# Fitting an antibody to a histidine kinase

Along the helices and loops of this site, greasy side chains lie beside acidic and polar ones. A binder must cover the hydrophobic surface while supplying partners for any polar groups it buries. The target was a histidine kinase from Flavobacteriaceae, possibly a single domain, and the binder was an antibody Fv. All structures and binding outcomes here came from computation, not measurement.

Target sequence: MSKHDFESAITKLISLKNSFDVFLKNNASQDSFEKIESDTEFGKAVAEIFNENKDNPNAKNLDFQYKKLIQIANDIQHLKTVNDNTLPDWLEDELEAVFKKIKDLLAILEKELN

Starting design: VH: EVQLVESGGGLVQPGGSLRLSCAASGYTSTDLDINWVRQAPGKGLEWVGWIDSLTGETTYAADFKRRFTFSLDTSKSTAYLQMNSLRAEDTAVYYCAKRHFLRFTKIGFLRVWGQGTLVTVSS VL: DIQLTQSPSSLSASVGDRVTITCSASQDVRSGLNWYQQKPGKAPKVLIYFANMLQSGVPSRFSGSGSGTDFTLTISSLQPEDFATYYCQQGYGDPWTFGQGTKVEIK

Here is the predicted structure of the unmutated complex.
């Protein structure tokens, strides 16, 4: 995997994080959630890394953390249909932890694979 | 917002059958889960079970699994509760309610309730 | 099945009183404990979901706390419209279950 692939992946992660921040701060709609799910650019990068490195524990964990992120987004969207943009602290904490883990795994994988 | 209206309650003899309806209106989501809850006169609330209005999946509390059947008419946005072999202890107000359930964290609650329909089982 | 035990089963209170109702679960339900208010002849209405989340439109005098097995509903200053029966309900384990209810009556 070239260095450009990981720089591109980090840029796509930042874009996804920004999309999440907009989603969390606005009165979310079904369209906003669909944009997060349809943002396949980072998801494509994760899939590419995983498919080329299926036996690598860190690549496996990256794929797992991305899937977990999407599950959390679905739960948040569902909660926003019943609430005025208030989230339980434990769900916000989990979201932040998953983003941090993904960032850390990309850094580890860049070092391991380049 | 979803509104729920139950109907079909009434007087029935022991051993009889009755079908309750839960009509949903204002529904625009594909994730609507219909739950049934009953309350005997002067008693507390008892969960009967649920049906996923989109997929048709069902779960029953154990006491009802053999005698009660949930079904769905998607063209009318209506869920049904078929009750068979009714007993006096089935006398209750029957509510339908929409569940909100978090798939990842696996917890939920009953947000929207209908007004209830009374079933009386008496000879 | 996960049993929920409410305490007290009933209470008498005056307008302005602080009211506390507890709910104990026989097993860990995490944050999946909800509180409902029911007035005679009416359907239940959710007040608090997921232990401490206030439902939109519910007055801020209602609050919930707890996690795991021990939960509390508090009404900080009881109002005339708060005289009702209150139920806890767990939405974590199948089957979902309710507490036996707590009737709050005017003194």
């Amino acid at each position: 995997m070239s260095k450009h692939d990981f720089e591109s992946a980090i840029t796509k992660l930042i874009s996804l994080k920004n999309s999440f921040d907009v989603f969390l701060k606005n009165n979310a709609s079904q369209d906003s959630f669909e944009k997060i799910e349809s943002d396949t650019e980072f998801g494509k990068a994760v899939a590419e890394i995983f498919n080329e490195n299926k036996d690598n524990p860190n690549a496996k964990n990256l794929d797992f953390q991305y899937k977990k992120l999407i599950q959390i987004a679905n739960d948040i969207q569902h909660l926003k249909t019943v609430n005025d943009n208030t989230l339980p602290d434990w769900l916000e904490d989990e979201l932040e932890a998953v983003f941090k883990k993904i960032k850390d795994l990309l850094a580890i994988l860049e070092k391991e694979l380049n | 917002e979803v509104q729920l209206v139950e109907s079909g309650g009434g007087l029935v003899q022991p051993g009889g059958s009755l079908r309750l309806s839960c009509a949903a209106s204002g529904y625009t989501s594909t994730d609507l889960d219909i739950n049934w809850v009953r309350q005997a006169p002067g008693k507390g609330l008892e969960w009967v079970g649920w049906i996923d209005s989109l997929t048709g999946e069902t779960t029953y509390a154990a006491d009802f699994k053999r005698r009660f059947t949930f079904s769905l008419d998607t063209s009318k946005s209506t869920a049904y509760l078929q009750m068979n072999s009714l007993r006096a202890e089935d006398t209750a107000v029957y509510y339908c309610a929409k569940r909100h359930f978090l798939r990842f964290t696996k917890i939920g609650f009953l947000r929207v309730w209908g007004q209830g329909t009374l079933v009386t089982v008496s000879s | 099945d996960i049993q929920l035990t409410q305490s007290p089963s009933s209470l008498s209170a005056s307008v302005g009183d602080r009211v506390t109702i507890t709910c104990s679960a026989s097993q860990d339900v995490r944050s999946g404990l909800n509180w409902y208010q029911q007035k005679p002849g009416k359907a239940p209405k959710v007040l608090i979901y997921f232990a401490n989340m206030l439902q939109s439109g519910v007055p801020s005098r209602f609050s919930g706390s707890g996690s795991g097995t021990d939960f509390t509903l508090t009404i900080s200053s009881l109002q005339p419209e708060d005289f009702a029966t209150y139920y806890c309900q767990q939405g974590y384990g199948d089957p979902w279950t309710f507490g036996q209810g707590t009737k709050v009556e005017i003194k």

H: and L: mark the antibody's heavy and light chains, each numbered sequentially; unprefixed residues belong to the target. Each candidate was built from, and compared with, the best design so far, called the incumbent.

Initially, CDR-H3 supplied most contacts. The backbone of H:Arg103, H:Phe104 and H:Thr105 hydrogen-bonded to Asp75, while nearby side chains covered Ile72, Leu79, Val82 and Trp90. The light chain reached Leu79, Val82, Asn83 and the Thr86–Pro88 loop.

## Candidate 1: H:Phe101→Leu/H:Leu102→Ile/H:Arg103→Val/L:Ser56→Ala

Relative to the incumbent, these replacements made the predicted interaction far weaker. No reliable bound arrangement emerged. H:Leu102 had rested against Asp75 and Leu79, whereas H:Phe101 and L:Ser56 only grazed the target. Isoleucine and valine branch close to the backbone and may have distorted the loop where H:Arg103 bonded to Asp75.

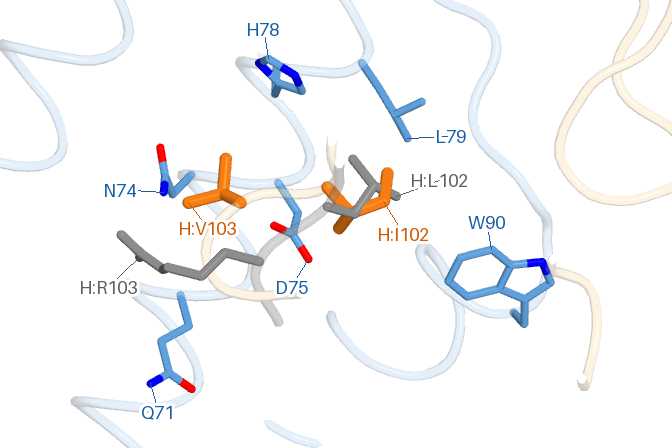
H:Arg103→Val and H:Leu102→Ile are overlaid on the earlier pose near Asp75, His78 and Leu79, with old side chains gray, new ones orange and target residues blue. The close-ups each come from a single predicted structure, whose polar contacts are dashed; the text goes by what most predictions agree on, which may be fewer bonds.

## Candidate 2: H:Arg111→Glu/L:Ser31→Ile

For predicted binding, this pair was very harmful. The model could not place the antibody with confidence. H:Arg111 had lain against Val82, and L:Ser31 had brushed Trp90. Glutamate reverses the charge and offers less hydrocarbon to cover a valine, though the isoleucine could also have been responsible.

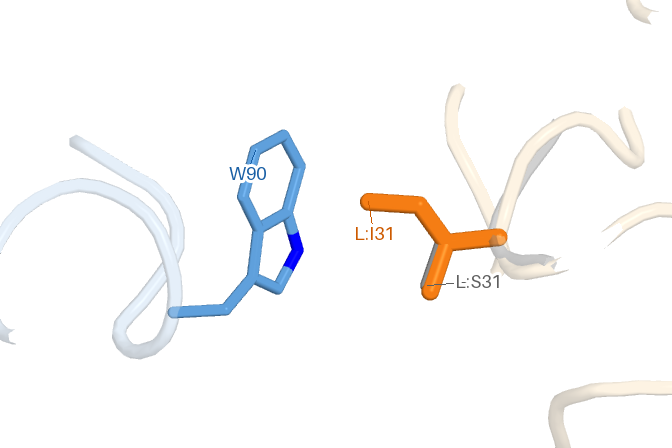
L:Ser31→Ile is overlaid on the earlier pose beside Trp90.

## Candidate 3: H:His100→Ile/H:Phe101→Tyr

This candidate was predicted to bind more tightly and became the incumbent. H:Ile100 leaned on Val82 as histidine had, and H:Tyr101, like phenylalanine, only skimmed His78. An aliphatic side chain plausibly suited valine better than a polar ring did, but the contacts at these positions did not explain the gain.

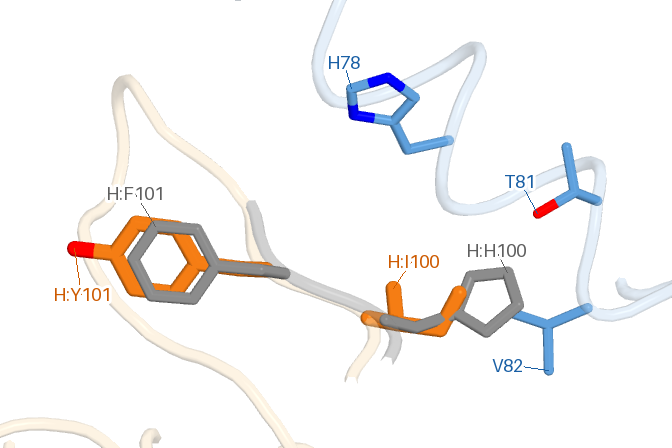
H:His100→Ile and H:Phe101→Tyr are shown with His78, Thr81 and Val82.

## Candidate 4: H:Arg103→Tyr/H:Phe104→Leu/L:Tyr49→His

There was reason to expect much weaker binding from these replacements. They yielded no dependable complex. H:Phe104 had spread across Lys68, Gln71, Ile72 and Glu94, and framework residue L:Tyr49 had covered Val82. Smaller side chains may have left both patches exposed, while H:Arg103→Tyr also altered the segment holding Asp75.

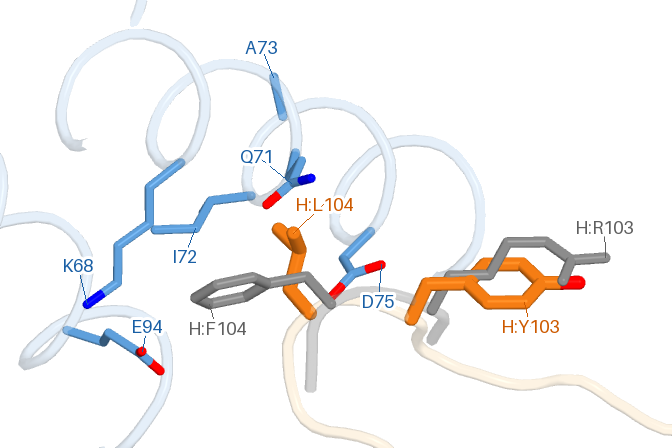
H:Phe104→Leu and H:Arg103→Tyr are overlaid on the earlier pose near Lys68, Gln71, Ile72 and Asp75.

## Candidate 5: H:Leu102→Gly/H:Arg103→Met/H:Ile107→Arg/L:Gln55→Leu

Against the incumbent, this set greatly weakened the modelled interaction. Its docking was uncertain. Glycine removed the side chain that had met Asp75 and Leu79 and probably loosened the loop, while arginine put a charge where H:Ile107 had covered Trp90. L:Gln55 had been marginal to the interface.

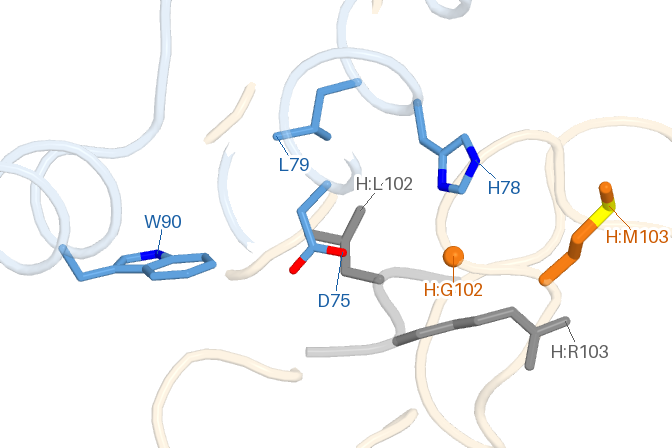
H:Arg103→Met and H:Leu102→Gly are overlaid on the earlier pose near Asp75, His78 and Leu79.

## Candidate 6: H:Leu102→Gln/H:Arg103→Met/H:Ile107→Arg/L:Met53→Arg

These replacements were highly detrimental to predicted binding. Again, no trustworthy pose formed. L:Met53 had nestled against Thr86, Leu87 and Pro88, an uncharged surface offering arginine little compensation for burial. Because the replacements at H:103 and H:107 recurred from candidate 5, they could account for both losses.

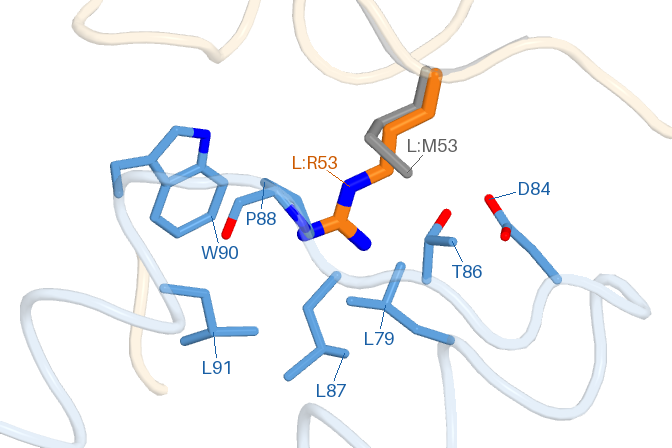
L:Met53→Arg is overlaid on the earlier pose beside Thr86, Leu87 and Pro88.

## Candidate 7: H:Phe104→Gly/H:Phe109→Ala/H:Arg111→Gln

The resulting antibody was modelled as a far looser binder than the incumbent. It lacked a convincing bound position. One deleted ring had covered the Ile72 patch; the other, together with H:Arg111, had covered Val82. Stripping hydrophobic surface from both areas was a likely cause.

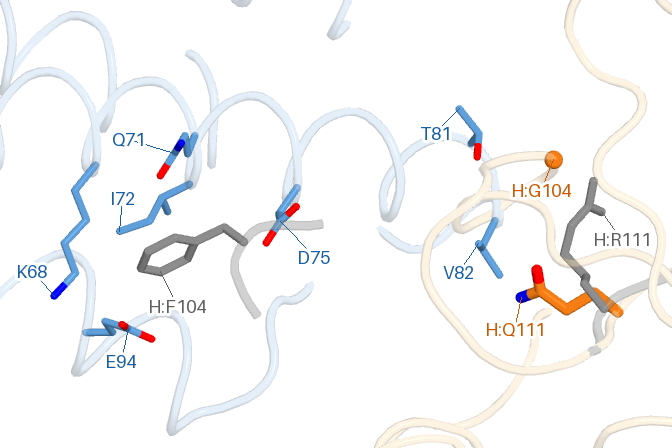
H:Phe104→Gly and H:Arg111→Gln are overlaid on the earlier pose with Gln71, Ile72, Asp75 and Val82.

## Candidate 8: H:Leu102→Tyr/H:Phe109→Leu/L:Met53→Thr

Much weaker binding was expected from this combination. The interface could not be reliably modelled. Tyrosine may have crowded the space beside Asp75 and Leu79, while the smaller leucine and threonine may have fallen short of Val82 and the Thr86–Pro88 loop, respectively.

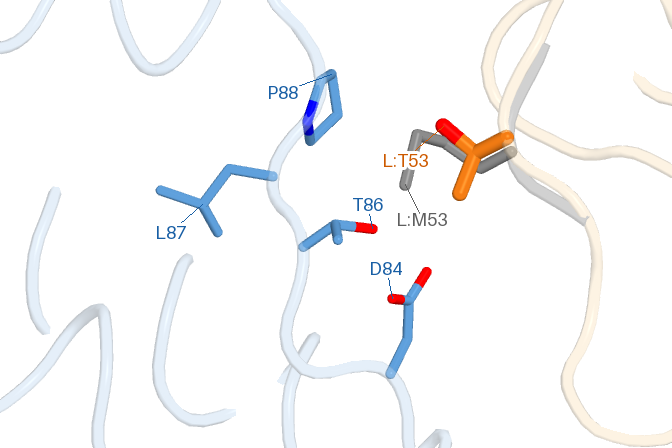
L:Met53→Thr is overlaid on the earlier pose beside Thr86, Leu87 and Pro88.

## Candidate 9: H:Phe104→Met/H:Thr105→Met/L:Met53→Tyr

Compared with the incumbent, these changes sharply weakened the computed interaction. No credible pose remained. H:Thr105 had touched Trp90 and bonded to Asp75 through both backbone and side chain. Methionine cannot replace that hydroxyl, although losing the H:Phe104 ring or adding one at L:53 might have mattered as much.

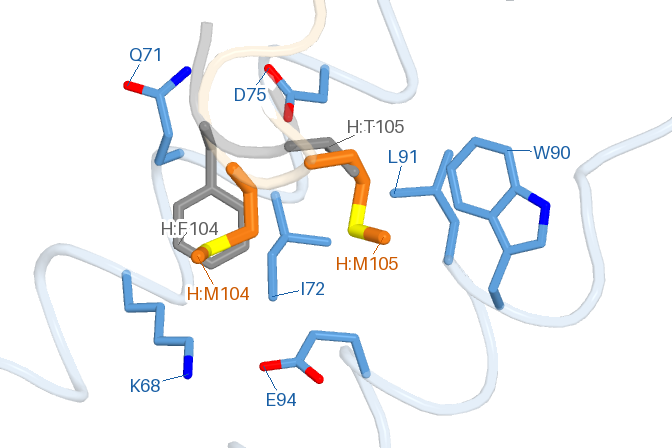
H:Phe104→Met and H:Thr105→Met are shown with Ile72, Asp75, Trp90 and Glu94.

## Candidate 10: H:Arg99→Met/H:Thr105→His/H:Arg111→Tyr

For predicted binding, this trio was beneficial, and it was carried forward. H:His105 kept threonine's bonds to Asp75 and contact with Trp90, added a hydrogen bond to Glu94, and packed against both acids. An imidazole, with nitrogens on either side of its ring, can bridge carboxylates in this way.

H:Tyr111 took over arginine's contact with Val82, from which H:Phe109 and L:Tyr49 withdrew. Position H:99 had no persistent target contact before or after. Histidine offered the clearest explanation but was not tested alone.

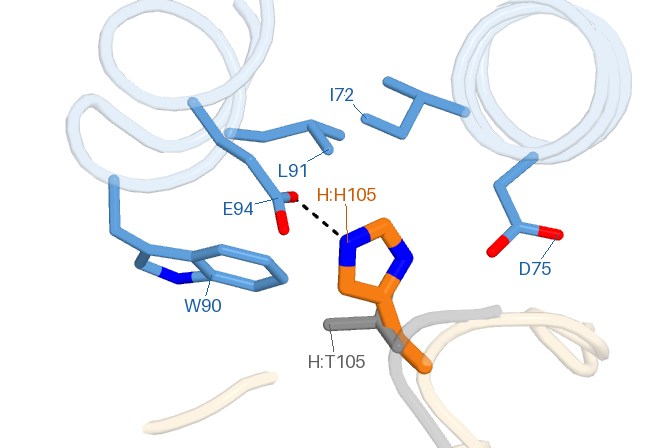
H:Thr105→His is shown among Asp75, Trp90 and Glu94.

## Candidate 11: H:Leu102→Arg/L:Tyr49→Asn/L:Gln55→Asp

This design was predicted to bind far more loosely than the incumbent. Its placement was unresolved. Arginine might seem a natural partner for Asp75, but H:Leu102 had also contacted Leu79, so the space may have suited a compact hydrocarbon. Both replaced light-chain residues had made only glancing contacts around Asn83.

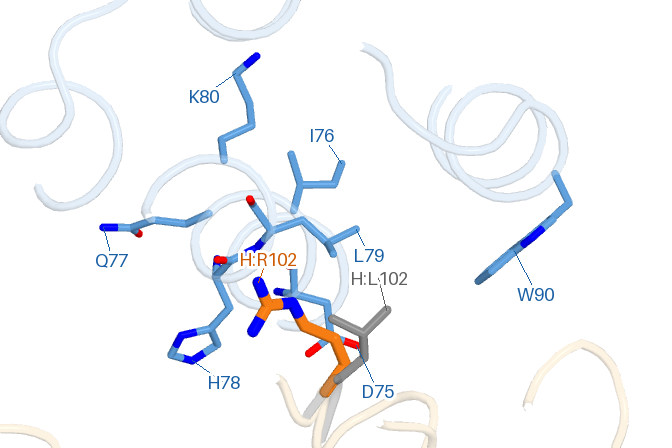
H:Leu102→Arg is overlaid on the earlier pose near Asp75, His78 and Leu79.

## Candidate 12: H:Leu110→Met/L:Gln55→Phe/L:Gly93→Ser/L:Trp96→Phe

There was reason to expect stronger binding from these replacements, which gave the new incumbent. Only L:55 touched the target, trading a faint contact with Asn83 for one with Val82. Elsewhere, H:His105 gained Ile72, and H:Phe109 and L:Tyr49 settled onto Leu79 as H:Leu102 left it. The benefit may therefore have come indirectly, through repacking within the antibody.

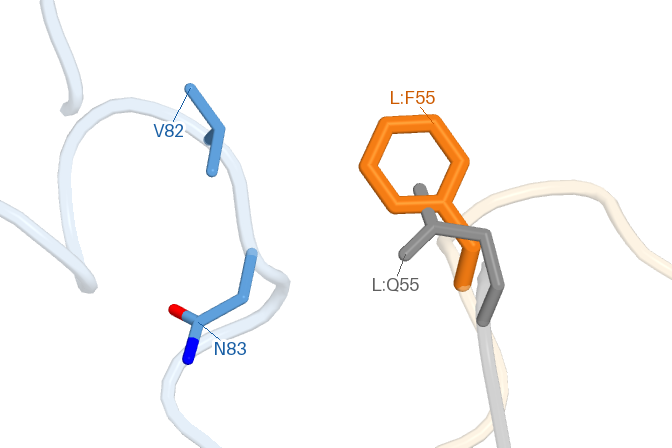
L:Gln55→Phe is shown beside Val82 and Asn83.

## Candidate 13: H:Gly26→Leu/H:Phe104→Leu/H:Tyr111→Met/L:Phe50→Leu

Relative to the incumbent, this set made the predicted interaction much weaker. H:Leu104 retained Gln71 and Ile72 but lost Lys68 and the backbone bond to Asp75. H:Met111 only brushed Val82, L:Leu50 loosened its hold on Leu79, and H:26 stayed out of contact.

Neighbours shifted to cover Leu79 and Val82, but H:Tyr101 lost a backbone bond to His78 present in the incumbent. Flexible aliphatic chains apparently substituted poorly for broad rings.

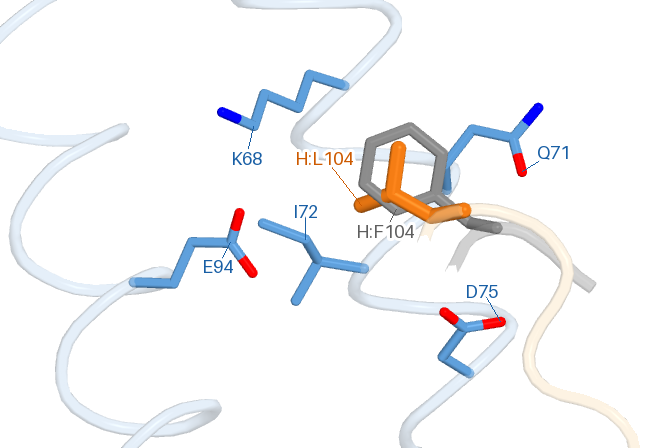
H:Phe104→Leu is shown with Lys68, Gln71, Ile72 and Asp75.

## Candidate 14: H:Gly26→Asn/H:Ser29→His/H:Ile100→Lys/H:His105→Tyr

These replacements were very harmful to predicted binding. H:Tyr105 kept the backbone bond to Asp75 and reached Leu91, but lost histidine's side-chain bonds to Asp75 and Glu94. That plausibly outweighed new hydrogen bonds from H:Lys100 to Thr81 and L:Tyr49 to Asn83. Lysine also brought charge beside Val82, while neither CDR-H1 replacement steadily touched the target.

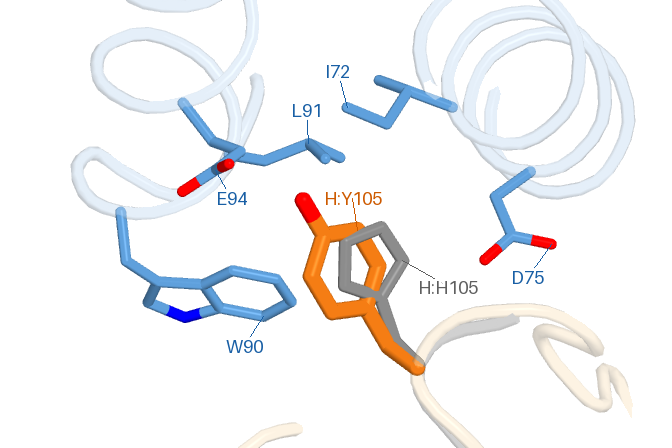
H:His105→Tyr is shown among Asp75, Trp90, Leu91 and Glu94.

## The resulting design

Candidate 12, which included the replacements of candidates 3 and 10, was best overall. It had a confidently modelled interface and was predicted to bind far better than the start.

Final design: VH: EVQLVESGGGLVQPGGSLRLSCAASGYTSTDLDINWVRQAPGKGLEWVGWIDSLTGETTYAADFKRRFTFSLDTSKSTAYLQMNSLRAEDTAVYYCAKMIYLRFHKIGFMYVWGQGTLVTVSS VL: DIQLTQSPSSLSASVGDRVTITCSASQDVRSGLNWYQQKPGKAPKVLIYFANMLFSGVPSRFSGSGSGTDFTLTISSLQPEDFATYYCQQGYSDPFTFGQGTKVEIK

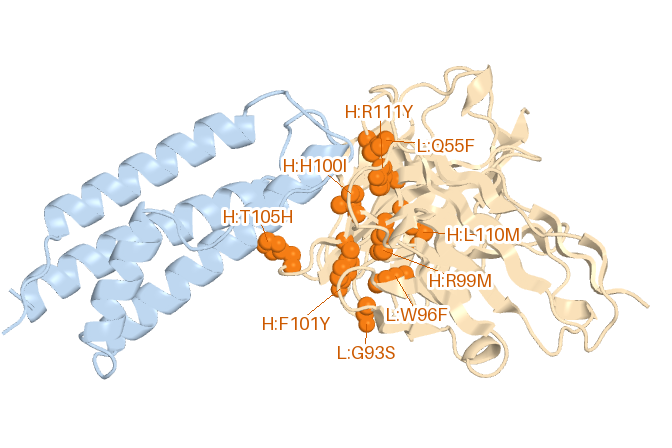
The final complex is shown with the target pale blue, the binder pale orange and side chains differing from the start as orange spheres.

## What this target wants

The predictions favor a CDR-H3 whose backbone at H:103–105 holds Asp75, with histidine at H:105 bridging Asp75 and Glu94 beside Trp90. His78 takes hydrogen bonds from H:Asp31 and the H:Tyr101 backbone.

Around this polar centre, they favor aromatic rings: H:Phe104 over Lys68, Gln71 and Ile72; H:Phe109, L:Tyr49 and L:Phe50 on Leu79; and H:Tyr111 on Val82. Nonpolar aliphatic chains suit the remainder, with H:Ile100 on His78 and Val82, H:Leu102 beside Asp75, H:Ile107 on Trp90 and L:Met53 against Thr86–Pro88.

They disfavor shrinking those rings, adding charge to the hydrophobic contacts, or losing side-chain hydrogen bonding at H:105. Every candidate that replaced H:Leu102, H:Arg103, H:Phe104 or L:Met53 was predicted to bind far worse. Because replacements always came in groups, these preferences remain inferences about individual positions.